The starting design is an antibody Fv that sits against several strands and neighbouring loops of an acyl dehydratase from Halobacteria.

Target: MPPQEGDTHVVERSFSPETVRQFADLSGDDQPRHTEPDPDGRLLVHGLLTATLPTEVGGELGVLGRTFEFEFHRPVYTGQTVRCACVVEAVEETDDRYDLTVGVTCTRDGDVVMTGSVTGIVEG

Starting design: VH: QVQLVQSGAEVKKPGASVKVSCRASGYTFYDHEMHWVRQAPGQGLEWMGWSYPKDDDTNYTQKFQGRVTLTTDTSINTAYMELSRLRPDDTAVYYCARELSSDEMVNALDPWGQGTLVTVSS VL: QSVLTQPPSASGSPGQSVTISCTGTSNDIVYRYLLSWYQHHPGKAPKLMIYEVSKRPSGVPDRFSGSKSGNTASLTVSGLQAEDEADYYCNSLLRGLKYVFGGGTKLTVL

A model of the two together, with the target as the first chain:
């Protein structure tokens, strides 16, 4: 189905300490903040792990991403639920595809933790 | 009823500072950003910045970075805007306004305070 | 940096409709559906009229409506009344969680 300006997709997720440790190993960013619990028993979630939420939306929609721009505003810890809202802000139809701009906003407990913009294409 | 009540008008000389207060009632002050907006004579509305009582985070336009300080006191549900090194072109009405939503960004300011006239003159 | 452009003035007769535009083409405007409209009568506090492009807060009459097409948002005031004479501002969220107002439109009811 053709994408339309205003289309909105939401993903919610929390990250376990196991998931964060796996991402630390995968990404090579195994700093103690990601692998050693804080006094409350939590690990700091990598910004790029949070950013997998908008990429999940892109995968479901068949979007081939071209540019990704993210700003990380506040920390996310294991056990917190992150809500990621992706809104199609612009659609340009060409001969054989749609060029999209997608606005991304992630929150936890009402606090904005990440914002971003994604451009990509969906073939016709 | 949700209300924002601001402190009274101020007359200042160039080089001084001013601190405007905004006392909130009728909602959970802790959970909402407080924004500050000014209007100079003959000009439009100009967004200055916000403060967030929950985590003491702040944000300012680049124009006011270094001169504006936004603070909150949750014990008395009051937000403050302090503008330093005042110039005559800082003469304006200064408004506080509550950001409406808590869980999603809606970019909505409601309600607004009554405004505080700050006059900067020699 | 980003700029929201509004016409400086608009006018209509009582009972007519007027549309006020708000155009922003800056790359800093990422969240185009996070756009609001404010009514400002001189000497009073501004009042929220529209948020999220087209939603009306409780207490705003349905003769105020909003829409968006591409980079241009519009506020339409139908059934103009004398009290609608005011300044109208659009406001948008920018990259970095900063806000910007348009330059404002003075609506005159003839």
């Amino acid at each position: 189905m053709p994408p339309q300006e205003g289309d909105t997709h939401v993903v919610e997720r929390s990250f376990s300490p196991e998931t964060v440790r796996q991402f630390a190993d995968l990404s090579g960013d195994d700093q103690p903040r990601h692998t050693e619990p804080d006094p409350d028993g939590r690990l700091l979630v990598h910004g790029l792990l949070t950013a997998t939420l908008p990429t999940e939306v892109g995968g479901e929609l068949g979007v081939l991403g071209r540019t990704f721009e993210f700003e990380f505003h506040r920390p996310v810890y294991t056990g917190q639920t992150v809500r990621c809202a992706c809104v199609v802000e612009a659609v340009e139809e060409t001969d054989d595809r749609y060029d999209l701009t997608v606005g991304v906003t992630c929150t936890r407990d009402g606090d904005v933790v990440m914002t971003g913009s994604v451009t990509g294409i969906v073939e016709g | 009823q949700v209300q924002l009540v601001q402190s009274g008008a101020e007359v200042k000389k160039p080089g001084a500072s001013v601190k405007v207060s905004c006392r909130a009632s009728g909602y959970t002050f802790y959970d909402h950003e407080m924004h500050w907006v000014r209007q100079a004579p003959g000009q439009g509305l100009e967004w200055m910045g916000w403060s967030y009582p929950k985590d003491d985070d702040t944000n300012y336009t680049q124009k006011f970075q270094g001169r504006v300080t936004l603070t909150t006191d949750t014990s008395i549900n009051t937000a403050y805007m302090e503008l330093s090194r005042l110039r005559p072109d800082d003469t304006a009405v200064y408004y506080c306004a509550r950001e409406l939503s808590s869980d999603e960004m809606v970019n909505a300011l409601d309600p607004w305070g009554q405004g505080t006239l700050v006059t900067v003159s020699s | 940096q980003s700029v929201l452009t509004q016409p400086p003035s608009a006018s209509g007769s009582p009972g007519q409709s007027v549309t006020i535009s708000c155009t922003g083409t800056s790359n800093d405007i990422v969240y185009r559906y996070l756009l609001s409209w404010y009514q400002h009568h001189p000497g009073k506090a501004p009042k929220l009229m529209i948020y999220e492009v087209s939603k009306r807060p409780s207490g705003v009459p349905d003769r105020f409506s909003g829409s968006k097409s591409g980079n241009t948002a519009s506020l339409t005031v139908s059934g103009l009344q004398a009290e609608d004479e005011a300044d109208y501002y659009c406001n948008s969220l920018l990259r970095g969680l900063k806000y910007v107002f348009g330059g404002g439109t003075k609506l005159t009811v003839l």

Every binding verdict here comes from judging computed structures, and nothing is measured. H: and L: mark the antibody's heavy and light chains, each numbered sequentially, while unprefixed residues belong to the target.

CDR-L1 lies across the strands bearing Glu89 and Thr115, and CDR-L3 meets Glu69, Glu71 and His73. CDR-H2 faces Arg74 and Asp111, while CDR-H3 reaches Arg83 and Val112. This design is the current lead until a mutant outranks it.

## Position L:32

In CDR-L1, the backbone of L:Arg32 hydrogen-bonds to Glu89. Does L:Arg32Pro hurt binding?

Prediction: Yes, it hurts, and the current lead stands. The mutant has no reliable placement on the target. Proline lacks an amide hydrogen and stiffens the loop, which probably disrupts that backbone bond.

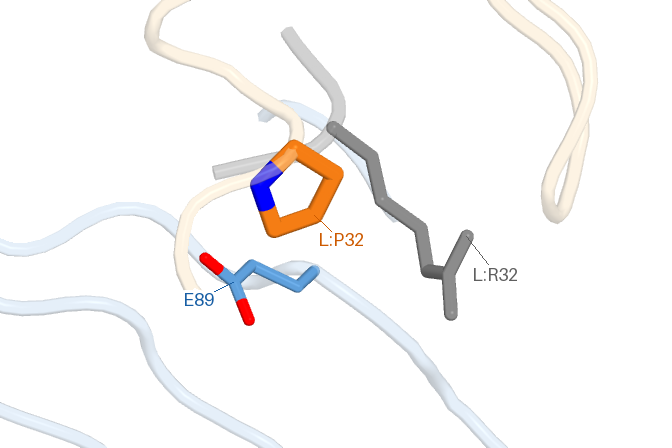
L:Arg32Pro beside Glu89, with the old side chain gray, the new one orange and the target blue. Each close-up shows one of several predicted models, with close polar atoms joined by dashes; the text follows the consensus of the predictions, so the two can differ.

## Positions L:31 and L:97

L:Tyr31 rests on Thr115 and hydrogen-bonds to it and to the Gly116 backbone. In CDR-L3, L:Leu97 lies against His73 and Val112. Is the L:Tyr31His, L:Leu97Val mutant a downgrade?

Prediction: Yes, a large downgrade, so neither is kept. The model cannot settle on a binding position. Both side chains are shorter and may miss their partners, but their effects cannot be separated.

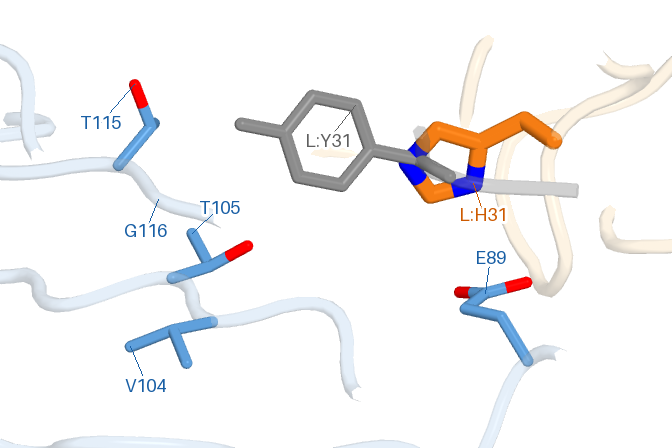
L:Tyr31His near Thr115 and Gly116, overlaid on the earlier design's pose.

## Positions L:33 and L:96

L:Tyr33 covers Glu5, Gly6 and Val87, and its backbone hydrogen-bonds to Glu89. The L:Gly96 backbone bonds to Glu71. What happens to binding with L:Tyr33Lys and L:Gly96Asn?

Prediction: Binding decreases sharply, and both are dropped. No convincing complex emerges. Lysine may be a poor substitute for a flat ring despite the nearby acids, and asparagine may restrict the CDR-L3 backbone.

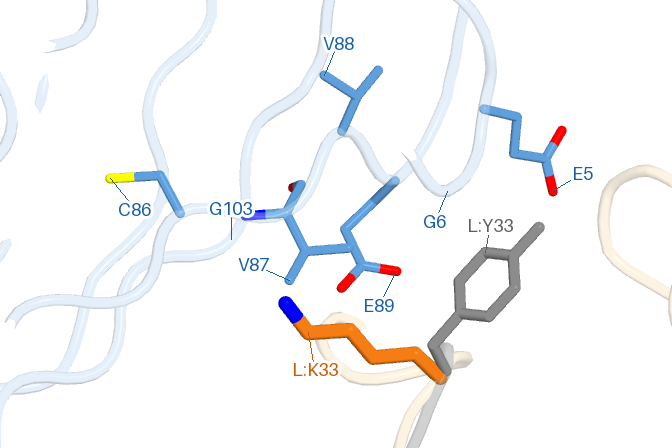
L:Tyr33Lys near Glu5, Gly6, Val87 and Glu89, overlaid on the earlier design's pose.

## Positions H:52, H:55 and L:97

In CDR-H2, H:Tyr52 touches and hydrogen-bonds to Asp111. H:Asp55, also near that acid, forms a salt bridge with Arg74. L:Leu97 contacts His73 and Val112. Is the H:Tyr52Lys, H:Asp55Asn, L:Leu97Phe mutant a stronger binder?

Prediction: No, it is far weaker and is set aside. Its placement is uncertain. Losing the tyrosine ring, removing a charge or crowding His73 with phenylalanine could each contribute.

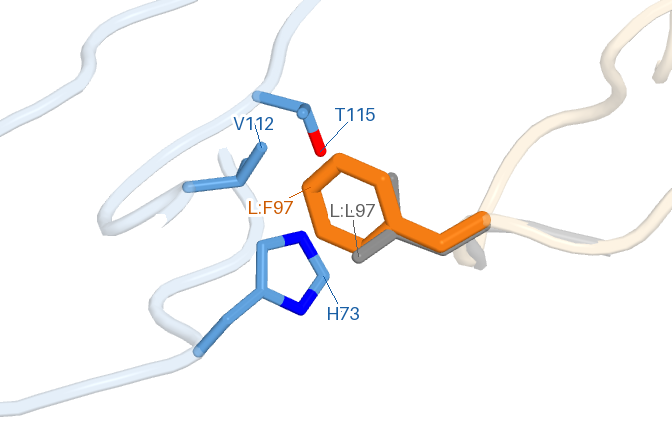
L:Leu97Phe near His73 and Val112, overlaid on the earlier design's pose.

## Positions H:99 and L:30

H:Glu99 in CDR-H3 has no lasting contact with the target, while L:Val30 leans on Ser117. Can H:Glu99Ile with L:Val30Ile be regarded as beneficial for engaging the target?

Prediction: Yes, it is beneficial, and this mutant becomes the current lead. H:Ile99 still makes no stable contact, and L:Ile30 keeps Ser117. L:Tyr31 now lies against Gly116, while H:Asp55 and H:Asp57 lose their salt bridges to Arg74. Snugger CDR-L1 packing may help, but the contacts do not clearly explain the gain.

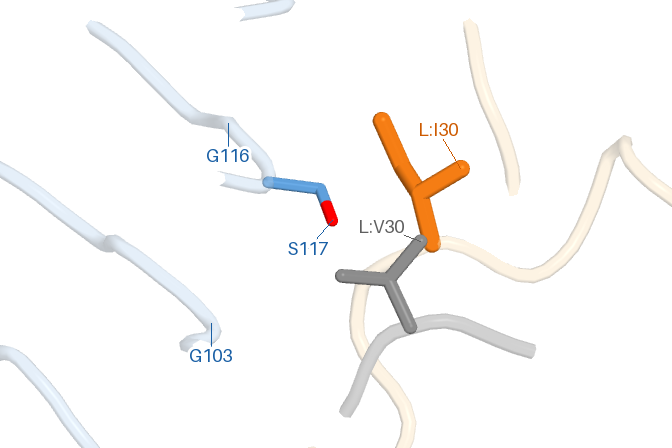
L:Val30Ile near Gly116 and Ser117.

## Positions L:34, L:96 and L:97

L:Leu34 only grazes Thr105. L:Gly96 bonds through its backbone to Glu71, and L:Leu97 rests on His73 and Val112. Do L:Leu34Tyr, L:Gly96Asp and L:Leu97Asp together hurt binding?

Prediction: Yes, severely, and the current lead stays. The mutant finds no dependable fit. The aspartates would bring negative charge near Glu71 and remove nonpolar packing, though the bulky tyrosine could also matter.

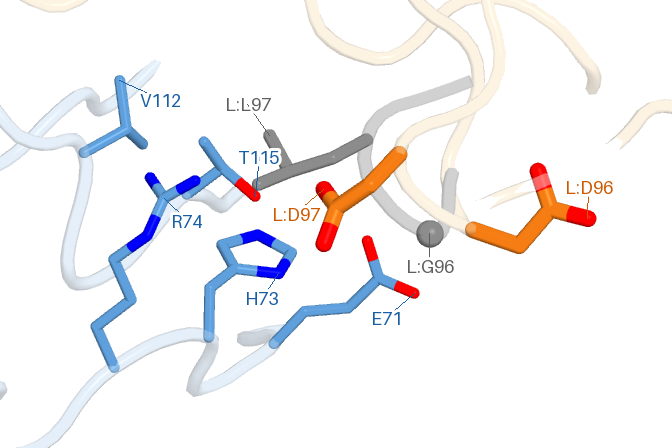
L:Gly96Asp and L:Leu97Asp near Glu71, His73 and Val112, overlaid on the earlier design's pose.

## Positions H:103, L:30 and L:31

H:Asp103 lies against Arg83, bonds to it through its own backbone, and hydrogen-bonds to Thr107 and the Gly110 backbone. L:Ile30 touches Ser117, while L:Tyr31 covers Thr115 and Gly116 and bonds to Thr115. Should the H:Asp103Asn, L:Ile30Tyr, L:Tyr31Ile mutant be considered a downgrade?

Prediction: No, an upgrade, and all three are carried forward. H:Asn103 preserves the aspartate's contacts. L:Tyr30 spreads over Glu71, Thr115, Gly116 and Ser117, hydrogen-bonding to the first two, while L:Ile31 just rests on Thr115. The broader reach from L:30 is a plausible cause, although no replacement is tested alone.

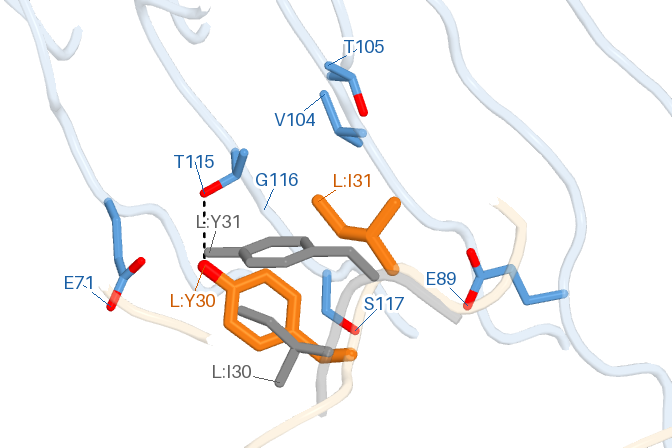
L:Ile30Tyr and L:Tyr31Ile near Glu71, Thr115, Gly116 and Ser117.

## Positions H:103, L:30 and L:97

H:Asn103 holds Arg83, Thr107 and Gly110, L:Tyr30 spans Glu71 and Thr115 to Ser117, and L:Leu97 meets His73 and Val112. How does binding respond to H:Asn103Asp, L:Tyr30Gly and L:Leu97Asn?

Prediction: Binding falls steeply, and none is retained. No trustworthy arrangement appears. Aspartate is tolerated at H:103 in earlier leads, so the lost packing at the light-chain positions is the likelier cause.

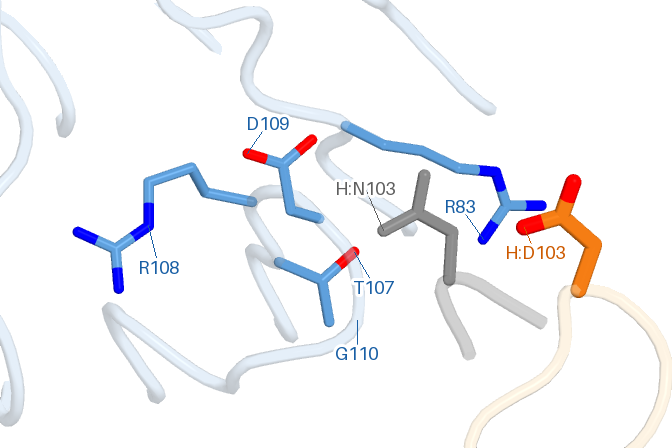
H:Asn103Asp near Arg83, Thr107 and Gly110, overlaid on the earlier design's pose.

## Position L:32 again

L:Arg32 now leans on Glu89 as well as bonding to it through the backbone. Is the L:Arg32Leu mutant a stronger binder?

Prediction: Yes, stronger, and it becomes the current lead. Leucine keeps the backbone bond, L:Tyr33 settles against Glu5, and framework residue L:Lys68 gains a salt bridge to Glu89. Removing arginine may leave that acid more available to the lysine. Together with the proline result, this suggests that the backbone matters more here than the charge.

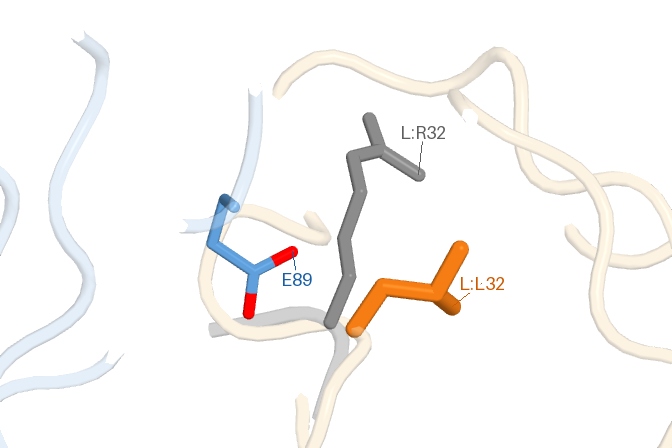
L:Arg32Leu beside Glu89.

## Position L:97

L:Leu97 still sits against His73 and Val112. Is L:Leu97Ile beneficial for engaging the target?

Prediction: No, it is highly detrimental, and leucine stays. The model no longer places the antibody with confidence. Isoleucine has the same size but branches nearer the backbone, so this site appears to demand leucine's shape. That could also contribute to the earlier losses involving L:97.

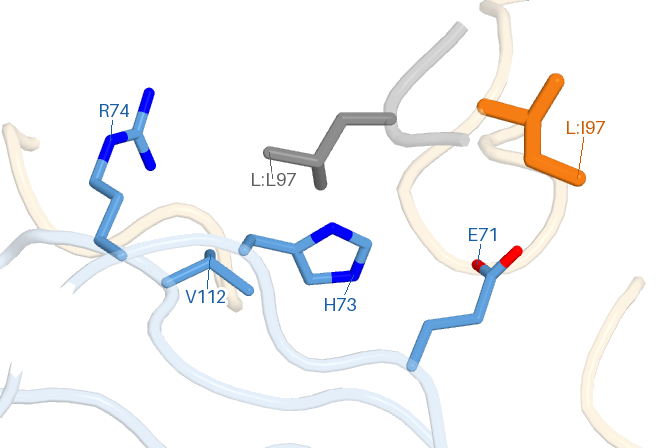
L:Leu97Ile near His73 and Val112, overlaid on the earlier design's pose.

## Positions H:103, L:33 and L:96

H:Asn103 engages Arg83, Thr107 and Gly110. L:Tyr33 covers Glu5, Gly6, Val87 and Glu89, with a backbone bond to the last, and L:Gly96 bonds to Glu71. Do H:Asn103Gly, L:Tyr33Arg and L:Gly96Asp hurt binding?

Prediction: Yes, badly, leaving the current lead unchanged. The complex is too uncertain to assign contacts. The mutant gives up a hydrogen-bonding side chain and a ring while adding an acid near Glu71, any of which might be responsible.

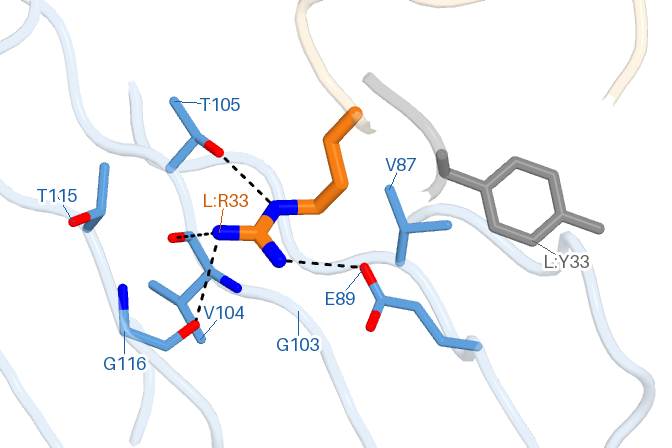
L:Tyr33Arg near Val87, Glu89 and Thr105.

## Positions L:30 and L:32

L:Tyr30 hydrogen-bonds to Glu71 and Thr115 and lies along Thr115 to Ser117. L:Leu32 offers only its backbone bond to Glu89. Is L:Tyr30Met with L:Leu32Phe a downgrade?

Prediction: No, an upgrade, and both join the current lead. L:Met30 gives up the hydrogen bonds but fits against Glu69, Glu71, Gly116 and Ser117. L:Phe32 keeps the backbone bond. L:Tyr33 gains a hydrogen bond to the Gly6 backbone, and L:Arg95 comes to rest on Glu71. Reach and packing seem more important than polarity at L:30, though either replacement could drive the gain.

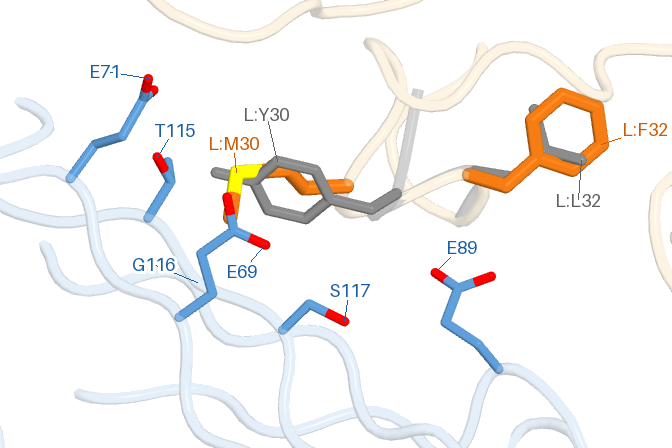
L:Tyr30Met and L:Leu32Phe near Glu69, Glu71, Glu89 and Ser117.

## Positions L:31 and L:96

L:Ile31 now nestles against Gly103, Val104 and Thr115, and the L:Gly96 backbone still bonds to Glu71. What happens to binding if L:Ile31His and L:Gly96Leu are introduced?

Prediction: Binding decreases, and neither is kept. L:His31 touches Val87, Gly103 and Val104, and hydrogen-bonds to Glu89, Thr105 and the backbones of Gly103 and Val104. L:Leu96 retains the Glu71 bond. However, L:31 loses Thr115, and L:Tyr33 loses its bond to Gly6. The new polar contacts may not repay those losses and the cost of shedding water, or leucine may strain CDR-L3.

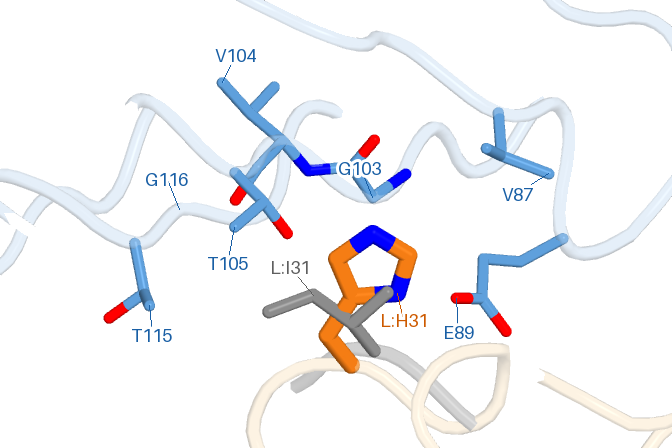
L:Ile31His near Glu89, Gly103, Val104 and Thr105.

## Positions H:104, L:31 and L:33

H:Glu104 merely brushes Arg83. L:Ile31 meets Gly103, Val104 and Thr115, while L:Tyr33 covers Glu5, Gly6, Val87 and Glu89 and bonds to Gly6 and Glu89. Is the H:Glu104Trp, L:Ile31His, L:Tyr33Arg mutant a stronger binder?

Prediction: No, it is far weaker, and the current lead holds. No credible binding position emerges. Histidine at L:31 allows one in the previous mutant, so suspicion falls more on the lost tyrosine or the bulky tryptophan.

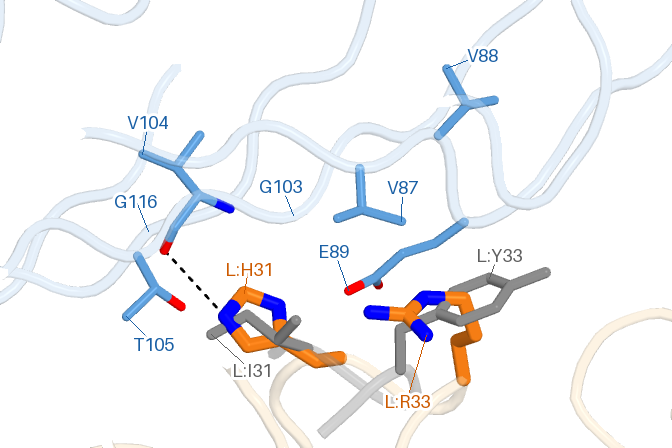
L:Ile31His and L:Tyr33Arg near Val87, Glu89, Gly103 and Val104.

## What this target wants

The best design carries H:Glu99Ile, H:Asp103Asn, L:Val30Met, L:Tyr31Ile and L:Arg32Phe. It has a confidently modelled interface and is predicted to bind far better than the start.

Final design: VH: QVQLVQSGAEVKKPGASVKVSCRASGYTFYDHEMHWVRQAPGQGLEWMGWSYPKDDDTNYTQKFQGRVTLTTDTSINTAYMELSRLRPDDTAVYYCARILSSNEMVNALDPWGQGTLVTVSS VL: QSVLTQPPSASGSPGQSVTISCTGTSNDIMIFYLLSWYQHHPGKAPKLMIYEVSKRPSGVPDRFSGSKSGNTASLTVSGLQAEDEADYYCNSLLRGLKYVFGGGTKLTVL

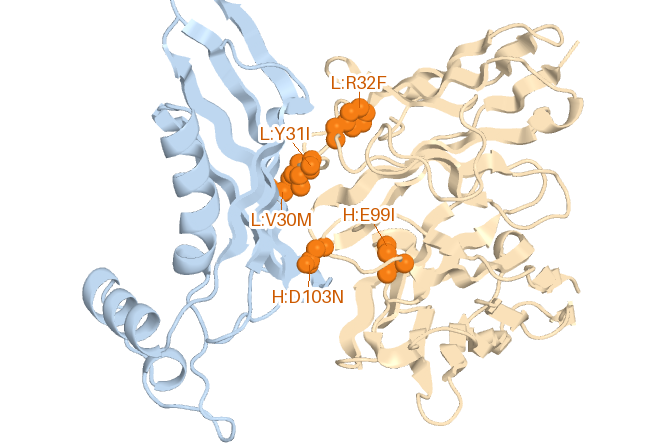
The whole final complex, with the target pale blue, the binder pale orange and side chains that differ from the start as orange spheres.

The predictions favor a largely nonpolar CDR-L1 across the strands: a long side chain at L:30, isoleucine at L:31, leucine or phenylalanine at L:32, and tyrosine at L:33. Backbone bonds from L:32 and L:33 hold Glu89. In CDR-L3, they favor glycine at L:96 beside Glu71 and leucine at L:97 against His73 and Val112.

Around this patch, the final model pairs L:Lys68 with Glu5 and Glu89, L:Arg95 with Glu69, H:Glu33 with Arg74 and H:Lys54 with Asp111, though none of these binder residues is varied. H:Tyr52 also holds Asp111, H:Val106 touches Thr105 and Val112, and asparagine or aspartate at H:103 hydrogen-bonds to Thr107 and Gly110.

The clearest things to avoid, according to the predictions, are proline at L:32 and even a change as mild as isoleucine at L:97. Basic residues at L:33, histidine at L:31 and side chains at L:96 also appear unfavorable, although each is tested only alongside other replacements.